Nanobody variants against the RGS domain of mouse RGS22

The target is the RGS domain of mouse regulator of G-protein signaling 22. The site is a mostly helical surface, formed by a stretch near the domain's C terminus together with residues near its N terminus.

Target sequence: TFTDLLNNKLEFEHFRQFLESHSSSLDLMCWIDIEQFRRIIFKDQKQREEKSIYIKNKYLNKKYFFGPRSPASLHQQNQIMLLSGGWGRILHEQLDASVLVEIQKHVLNRLENVWLPLFLSSEQFASRQ

Starting nanobody (VHH): QLQLVESGGGLVQAGGSMRLSCAASGFTDIDVMGWHRQAPGKQRELVAKIAVEEAIYDDSVKGRFTISRDNTKNTVYLQMNSLKVEDTAVYYCAAWEFRRLRLVTYWGQGTQVTVSS

Computed backbone of the complex, before any changes:
Amino acid sequence: TFTDLLNNKLEFEHFRQFLESHSSSLDLMCWIDIEQFRRIIFKDQKQREEKSIYIKNKYLNKKYFFGPRSPASLHQQNQIMLLSGGWGRILHEQLDASVLVEIQKHVLNRLENVWLPLFLSSEQFASRQ
Amino acid sequence: QLQLVESGGGLVQAGGSMRLSCAASGFTDIDVMGWHRQAPGKQRELVAKIAVEEAIYDDSVKGRFTISRDNTKNTVYLQMNSLKVEDTAVYYCAAWEFRRLRLVTYWGQGTQVTVSS
């Protein structure tokens, strides 16, 4: 599983390299960035706000989450837009933590159901087992 | 009984097109499907594979071959365009199914593709 991969630093690096070689690094980067956000304690409001804005700017755009390469279906993208309060709020305000968690669920789903099986079925992975 | 059945092979002139199909029966949850090929005197090699909507292609076929999957029928297709004599091989359907934590690989019987000049 993806959790098992996280606990094996060597295989995690192989997975990261696999994603880069297939121009698909954004899913993993997005998952990591949101996970880091979730680890910032609530008392540190400035760090949480800065990370939230960074995540929003990097991933919530037409080049990734709201575009053709999104891990979410068009319906799921629309649901996130509604939860976010629309483009105006996305562009000018930090996102609520619950919205980032929902985004992370879609990203994780693609990592686990698409990229991980493709990686684990590779000859390079099989040869190391 | 688990089965992978290929169809669509045959003879075609260079520059032509051909479409291969592989129907899977007896499976409940196939994670990855794809195609390998084996030319005379060579090792079996990956052509393309697909998980959900994402595909990986061997560099020798990128831009010419397209893999697709119909999950409602557990069927994978390989559209082969701009065929070259070098594409002559037996093409094998493959399926990968994770059972618990173990990957199990299944192979079809193969279908001959011959590209003549």
């Amino acid at each position: 599983t993806f959790t098992d991969l996280l606990n094996n630093k060597l295989e995690f690096e192989h997975f990261r390299q696999f994603l880069e070689s297939h121009s698909s690094s954004l899913d993993l980067m997005c998952w990591i960035d949101i996970e880091q956000f979730r680890r910032i304690i609530f008392k540190d409001q400035k760090q949480r706000e800065e990370k939230s804005i960074y995540i929003k700017n990097k991933y919530l755009n037409k080049k990734y989450f709201f575009g053709p390469r999104s891990p979410a279906s068009l319906h799921q993208q629309n649901q996130i837009m509604l939860l976010s309060g629309g483009w105006g709020r996305i562009l000018h305000e930090q996102l609520d933590a619950s919205v980032l968690v929902e985004i992370q669920k879609h990203v994780l789903n693609r990592l686990e159901n698409v990229w991980l099986p493709l990686f684990l079925s590779s000859e390079q992975f099989a040869s190391r087992q | 009984q688990l089965q992978l059945v290929e169809s669509g092979g045959g003879l075609v002139q260079a520059g032509g097109s051909m479409r291969l199909s592989c129907a899977a029966s007896g499976f409940t949850d196939i994670d990855v499907m794809g195609w390998h090929r084996q030319a005379p005197g060579k090792q079996r090699e990956l052509v393309a594979k697909i998980a959900v909507e994402e595909a990986i292609y061997d560099d020798s076929v990128k831009g010419r071959f397209t893999i697709s999957r119909d999950n409602t029928k557990n069927t994978v297709y390989l559209q082969m365009n701009s065929l070259k004599v070098e594409d002559t091989a037996v093409y094998y359907c493959a399926a990968w199914e994770f059972r618990r934590l173990r990957l199990v690989t299944y192979w079809g019987q193969g279908t001959q593709v011959t590209v003549s000049s």

All structures and outcomes here are computed, and none has been checked by experiment. Residues are numbered sequentially along each chain, not by an antibody scheme.

In the starting model, the binder's V32 in CDR1 and A51, V52, E54 and I56 in CDR2 cover a largely nonpolar patch made of target F18, H22, V114, W115, P117 and L118. Binder K49 hydrogen-bonds to target L118 and S121, and E54 forms a salt bridge with target R110. From CDR3, W96, F98 and L103 lie over target L120 and S121. Each mutant is built on and compared with the template, meaning the best design so far, and all edits are in the binder.

1. F98R raises predicted affinity. The phenylalanine in CDR3 rests against target L120, whereas the arginine forms a salt bridge with target E112 and a hydrogen bond to its backbone. A long, positive side chain that can reach these polar groups appears to be worth more here than the nonpolar contact it replaces. This mutant becomes the template.

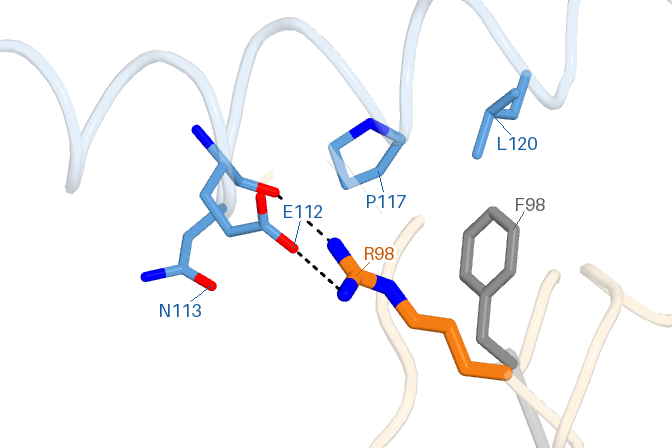
F98R with target E112, N113, P117 and L120, showing the old side chain in gray, the new one in orange and target residues in blue. Only one of the repeated predictions is pictured each time, with dashes for its possible hydrogen bonds; only those that persist from model to model count as bonds in the text.

2. W96Y+L101S underperforms in silico and is set aside. Tyrosine lies against target S121 as tryptophan does, and neither leucine nor serine at binder position 101 holds a consistent contact. The contacts do not explain the loss, and it cannot be assigned to either CDR3 edit.

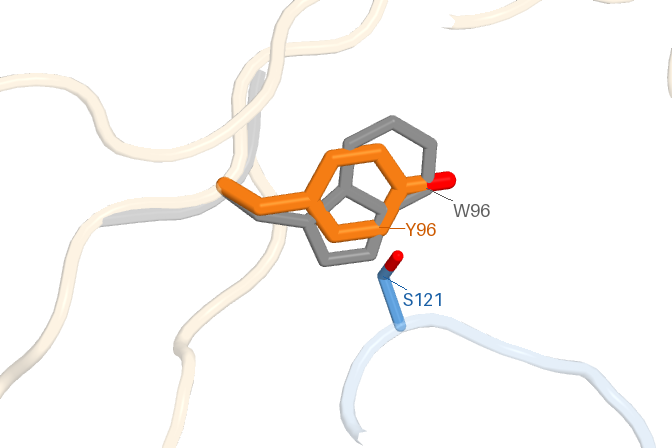
W96Y beside target S121.

3. I56R is predicted to bind worse than the template. The isoleucine in CDR2 touches target F18, H22 and L118. Arginine keeps H22 and L118 and hydrogen-bonds to the histidine, but leaves F18, while binder V32 loses target L118. New contacts elsewhere, including a hydrogen bond from binder R102 to target Q129, do not compensate. A charged group probably suits this nonpolar patch less well.

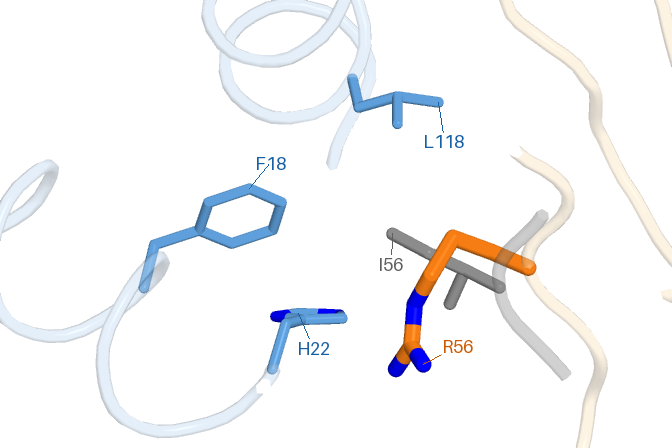
I56R with target F18, H22 and L118.

4. I56M+W96H leaves predicted affinity about where it is. Methionine retains the isoleucine's contacts and also reaches target W115, while histidine stays against target S121. Binder R98 picks up target L120, and L101 meets target D4 and L5, to no net benefit. Another nonpolar side chain seems acceptable at position 56, but the template is unchanged.

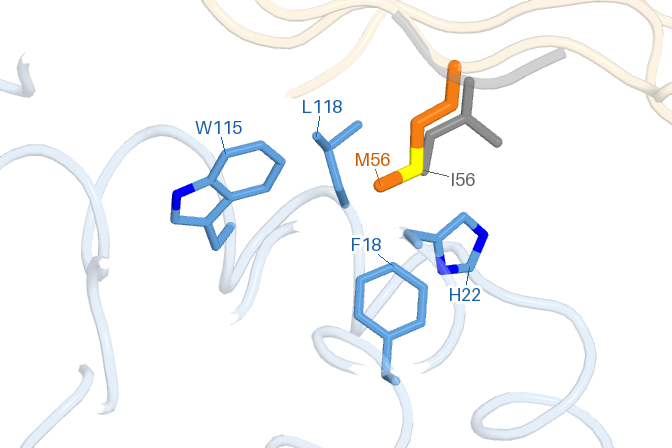
I56M among target F18, H22, W115 and L118.

5. A51P brings a large predicted loss. The template's alanine sits against target V114 and L118, and with proline the nanobody can no longer be placed reliably on the target. Proline restricts the backbone and removes an amide hydrogen, so it may distort CDR2 where it meets the helix.

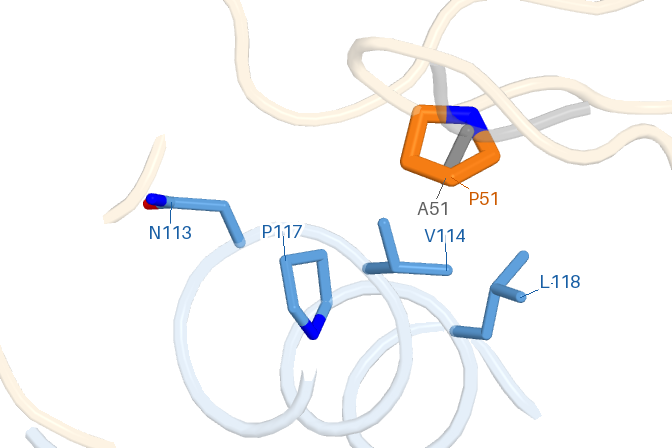
A51P with target N113, V114, P117 and L118.

6. With A51V+V52Y, predicted affinity falls sharply. Binder V51 still touches target V114 and L118, and Y52 still touches V114. However, binder V32 loses target L118, while L101 gains target D4. Extra bulk in CDR2 may keep the neighboring loop from seating closely, though the effects of the two edits cannot be separated.

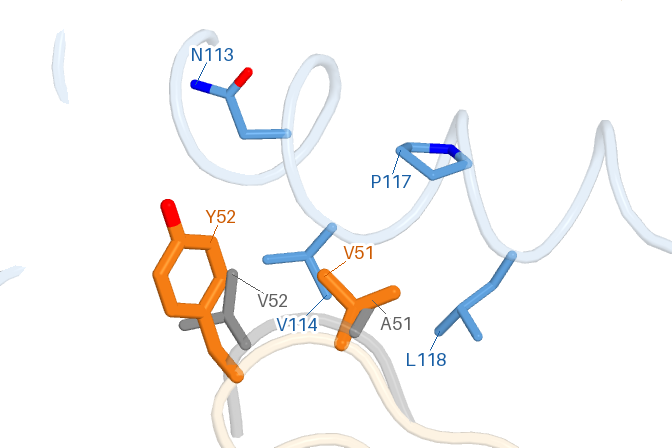
A51V+V52Y with target N113, V114, P117 and L118.

7. D31A+V32I gives a predicted loss. Both CDR1 positions keep their partners, target P117 for residue 31 and P117 and L118 for residue 32. Some contacts appear elsewhere, but binder I56 leaves target F18 and R98 loses its salt bridge with target E112. The pair may shift how the nanobody sits, with neither edit identifiable as the cause.

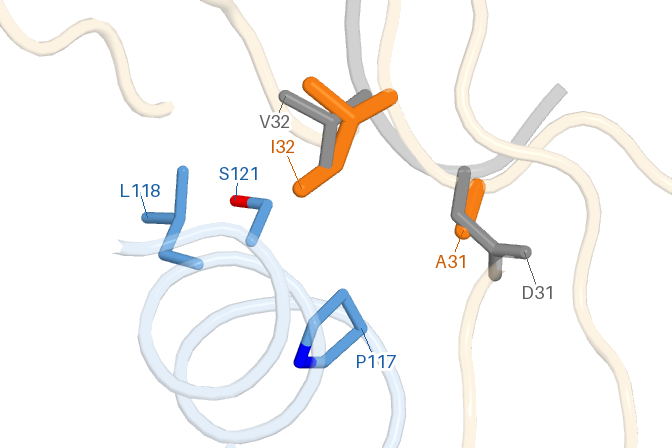
D31A+V32I near target P117, L118 and S121.

8. A51Q+R98N underperforms in silico by a wide margin. In the template, A51 fits against target V114 and L118 and R98 bonds to target E112, whereas the mutant has no dependable docked arrangement. Glutamine may be too large and polar for the first spot, and asparagine lacks arginine's reach and charge. Either edit or both could be responsible.

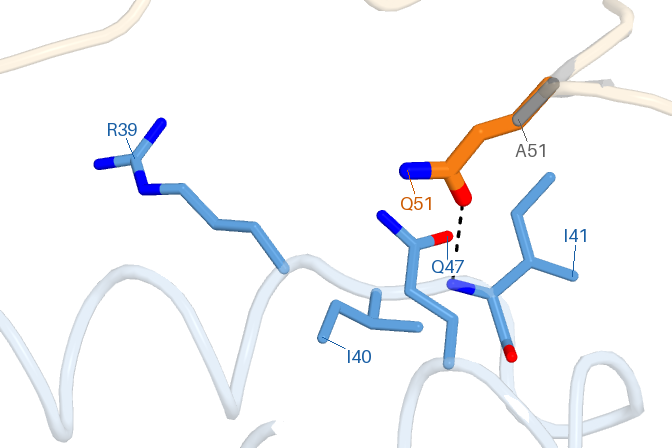
A51Q, with the old binder laid onto the new pose and target R39, I40, I41 and Q47 drawn.

9. V32L+W96Y is predicted to bind about as well as the template, which stays in place. Leucine covers target P117 and L118 as valine does, while tyrosine fails to maintain the tryptophan's contact with target S121. Binder K49 loses its hydrogen bond to the target L118 backbone and I56 leaves target F18, but K49, R98 and L101 gain packing. These shifts may roughly cancel.

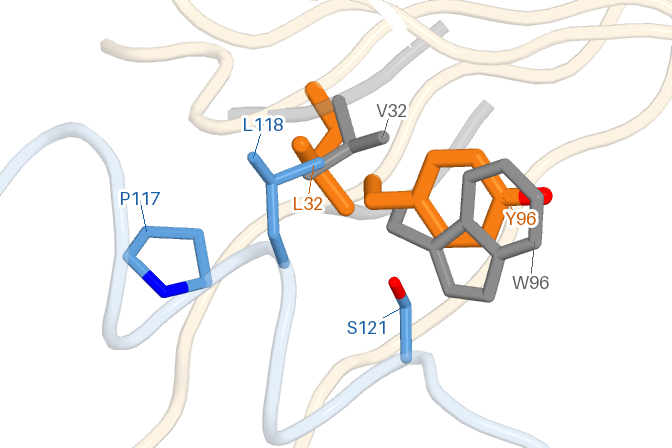
V32L+W96Y with target P117, L118 and S121.

10. K49H causes a steep fall in predicted affinity. The lysine lies against target L118 and hydrogen-bonds to the backbone of L118 and S121, as well as to the serine's side chain. With histidine, no convincing complex emerges. The shorter, mostly neutral ring probably cannot replace an ammonium group that reaches several acceptors at the end of a helix.

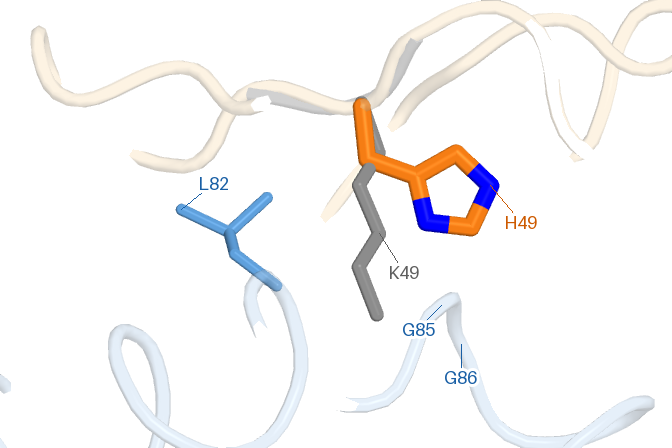
K49H, with the old binder superposed on the new pose and target L82, G85 and G86 drawn.

11. V32S is predicted to bind far worse. Valine covers target P117 and L118, and serine leaves the nanobody's placement uncertain. As this is the only edit, it suggests that CDR1 needs a nonpolar side chain here, since a small hydroxyl-bearing one does little to bury proline and leucine.

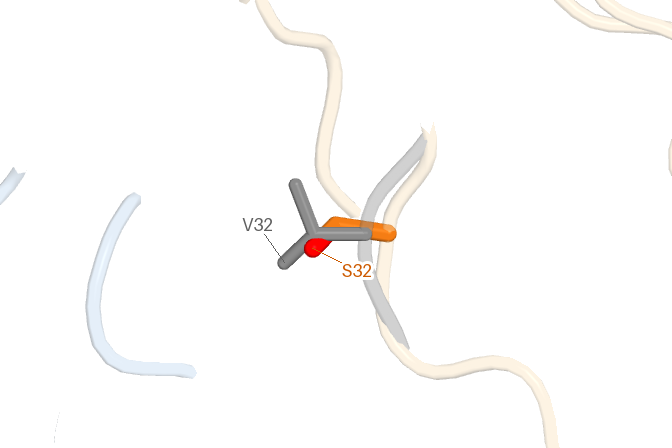
V32S, with the old binder laid onto the new pose and no target residue near enough to draw.

12. A51V+E54Y produces a large predicted loss. Valine keeps the alanine's partners. Tyrosine trades the salt bridge with target R110 for a hydrogen bond and packing, keeps target V114 and leaves W115. Binder D31, V32 and V52 lose their contacts with target P117, L118 and V114, respectively. A51V is shared with mutant 6, which points toward crowding at position 51, although neither mutant isolates it.

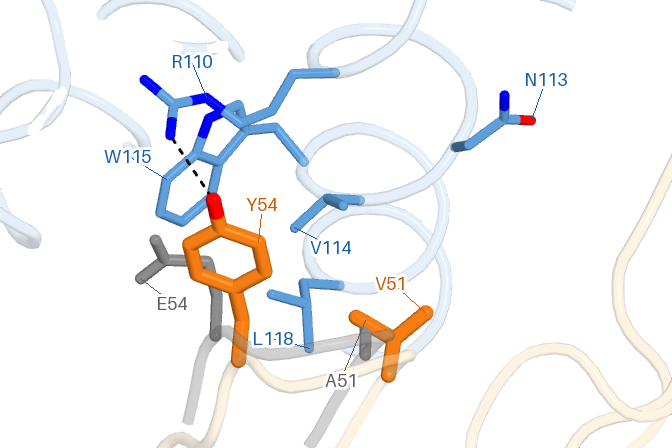
A51V+E54Y with target R110, N113, V114, W115 and L118.

13. W96Y+T105R slightly outperforms the template in silico. Tyrosine preserves the contact with target S121. Threonine at binder position 105 has no lasting partner, whereas arginine reaches target E123 and forms a salt bridge. That charge pair is a plausible source of the small gain, but the edit is not tested alone. Both edits join F98R in the template.

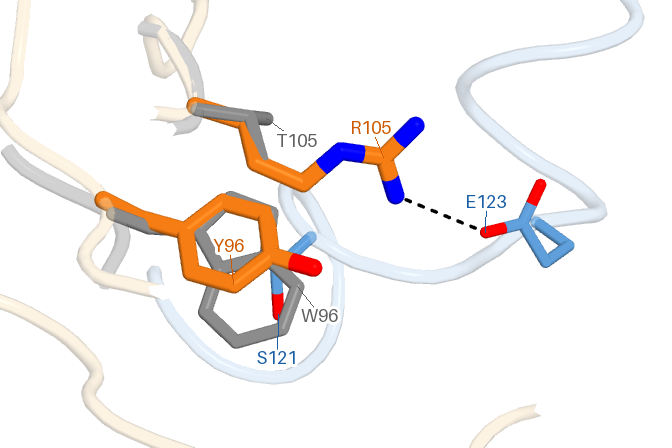
W96Y+T105R with target S121 and E123.

14. Y96S makes little difference to predicted affinity. Serine gives up the ring's contact with target S121, and binder R105 gains a hydrogen bond to that residue's backbone. An aromatic side chain at position 96 therefore looks dispensable, at least with R105 present. The template keeps Y96.

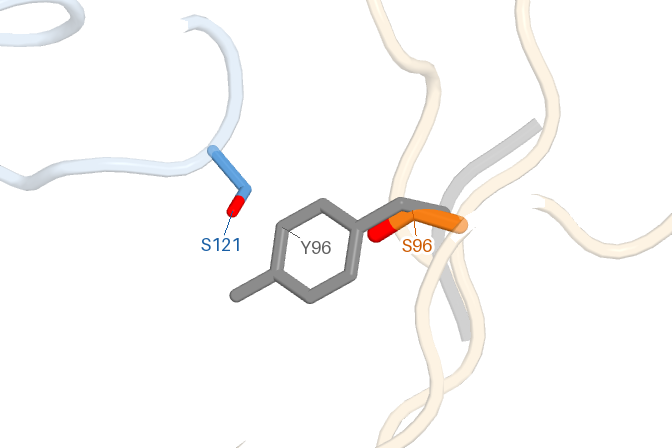
Y96S beside target S121.

15. For A51D+I56H, predicted affinity falls a long way. The template's A51 and I56 together cover target F18, H22, V114 and L118, while the mutant's position is too uncertain to assign contacts. Burying an aspartate against valine and leucine would probably be costly, and the more polar histidine may add to the problem.

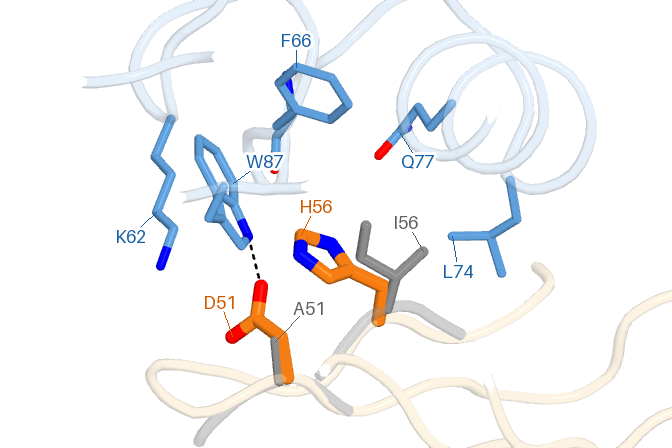
A51D+I56H, with the old binder laid onto the new pose and target K62, F66, L74, Q77 and W87 drawn.

16. E54Y+L101Y comes out level with the template in silico and is not carried forward. In this template, binder E54 touches target V114 and W115 without a salt bridge to R110. Tyrosine keeps those contacts and adds target L118, and Y101 meets target D4 as the leucine now does. Binder I56 loses target F18 and R98 loses its bonds to target E112, perhaps offsetting the added packing. Tolerance of E54Y here casts further suspicion on A51V in mutant 12.

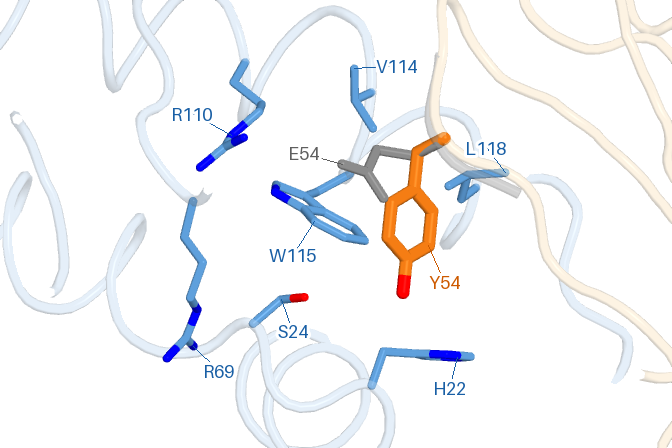
E54Y with target H22, S24, R69, R110, V114, W115 and L118.

17. D31A+R100G yields a predicted gain. Alanine lies against target P117 as aspartate does, and glycine removes an arginine that only grazes target T1. Binder R98 loses its salt bridge with target E112 but keeps the backbone hydrogen bond. The contacts do not account for the improvement. Removing a charge beside proline or freeing the CDR3 backbone could help, and both edits enter the template.

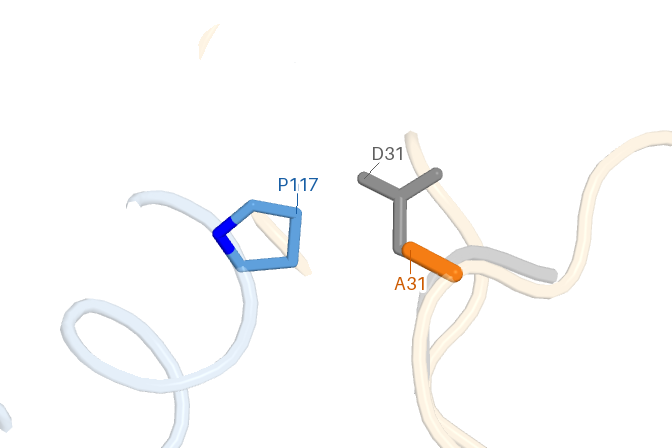
D31A beside target P117.

The best design overall is mutant 17, which carries D31A+W96Y+F98R+R100G+T105R relative to the start. It is predicted to bind far better than the starting nanobody, and its interface is modelled with confidence.

Final sequence: QLQLVESGGGLVQAGGSMRLSCAASGFTDIAVMGWHRQAPGKQRELVAKIAVEEAIYDDSVKGRFTISRDNTKNTVYLQMNSLKVEDTAVYYCAAYERRGLRLVRYWGQGTQVTVSS

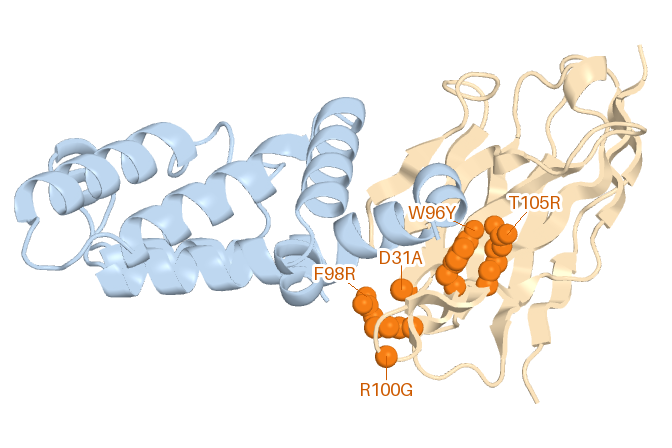
The whole final complex, with the target in pale blue, the binder in pale orange and side chains that differ from the start as orange spheres.

The predictions favor a close, nonpolar fit around target V114, P117 and L118, together with a lysine at binder position 49 that hydrogen-bonds to target L118 and S121. Binder position 51 does best as alanine, since every mutant that replaces it suffers a large predicted loss, though only proline is tested alone. Position 32 favors an aliphatic side chain: valine is retained, leucine is tolerated in one pairing, and isoleucine underperforms in another. Position 56 suits isoleucine or methionine against target F18, H22 and L118.

Around this core, the predictions favor arginine at binder position 98, reaching target E112, although its salt bridge does not persist in the best design. R105 opposite target E123, and A31 with G100, are supported only through paired edits. Binder position 96 is permissive, and positions 54 and 101 accept tyrosine together. The changes to avoid are proline, bulk or charge at 51, histidine at 49, serine at 32 and arginine at 56.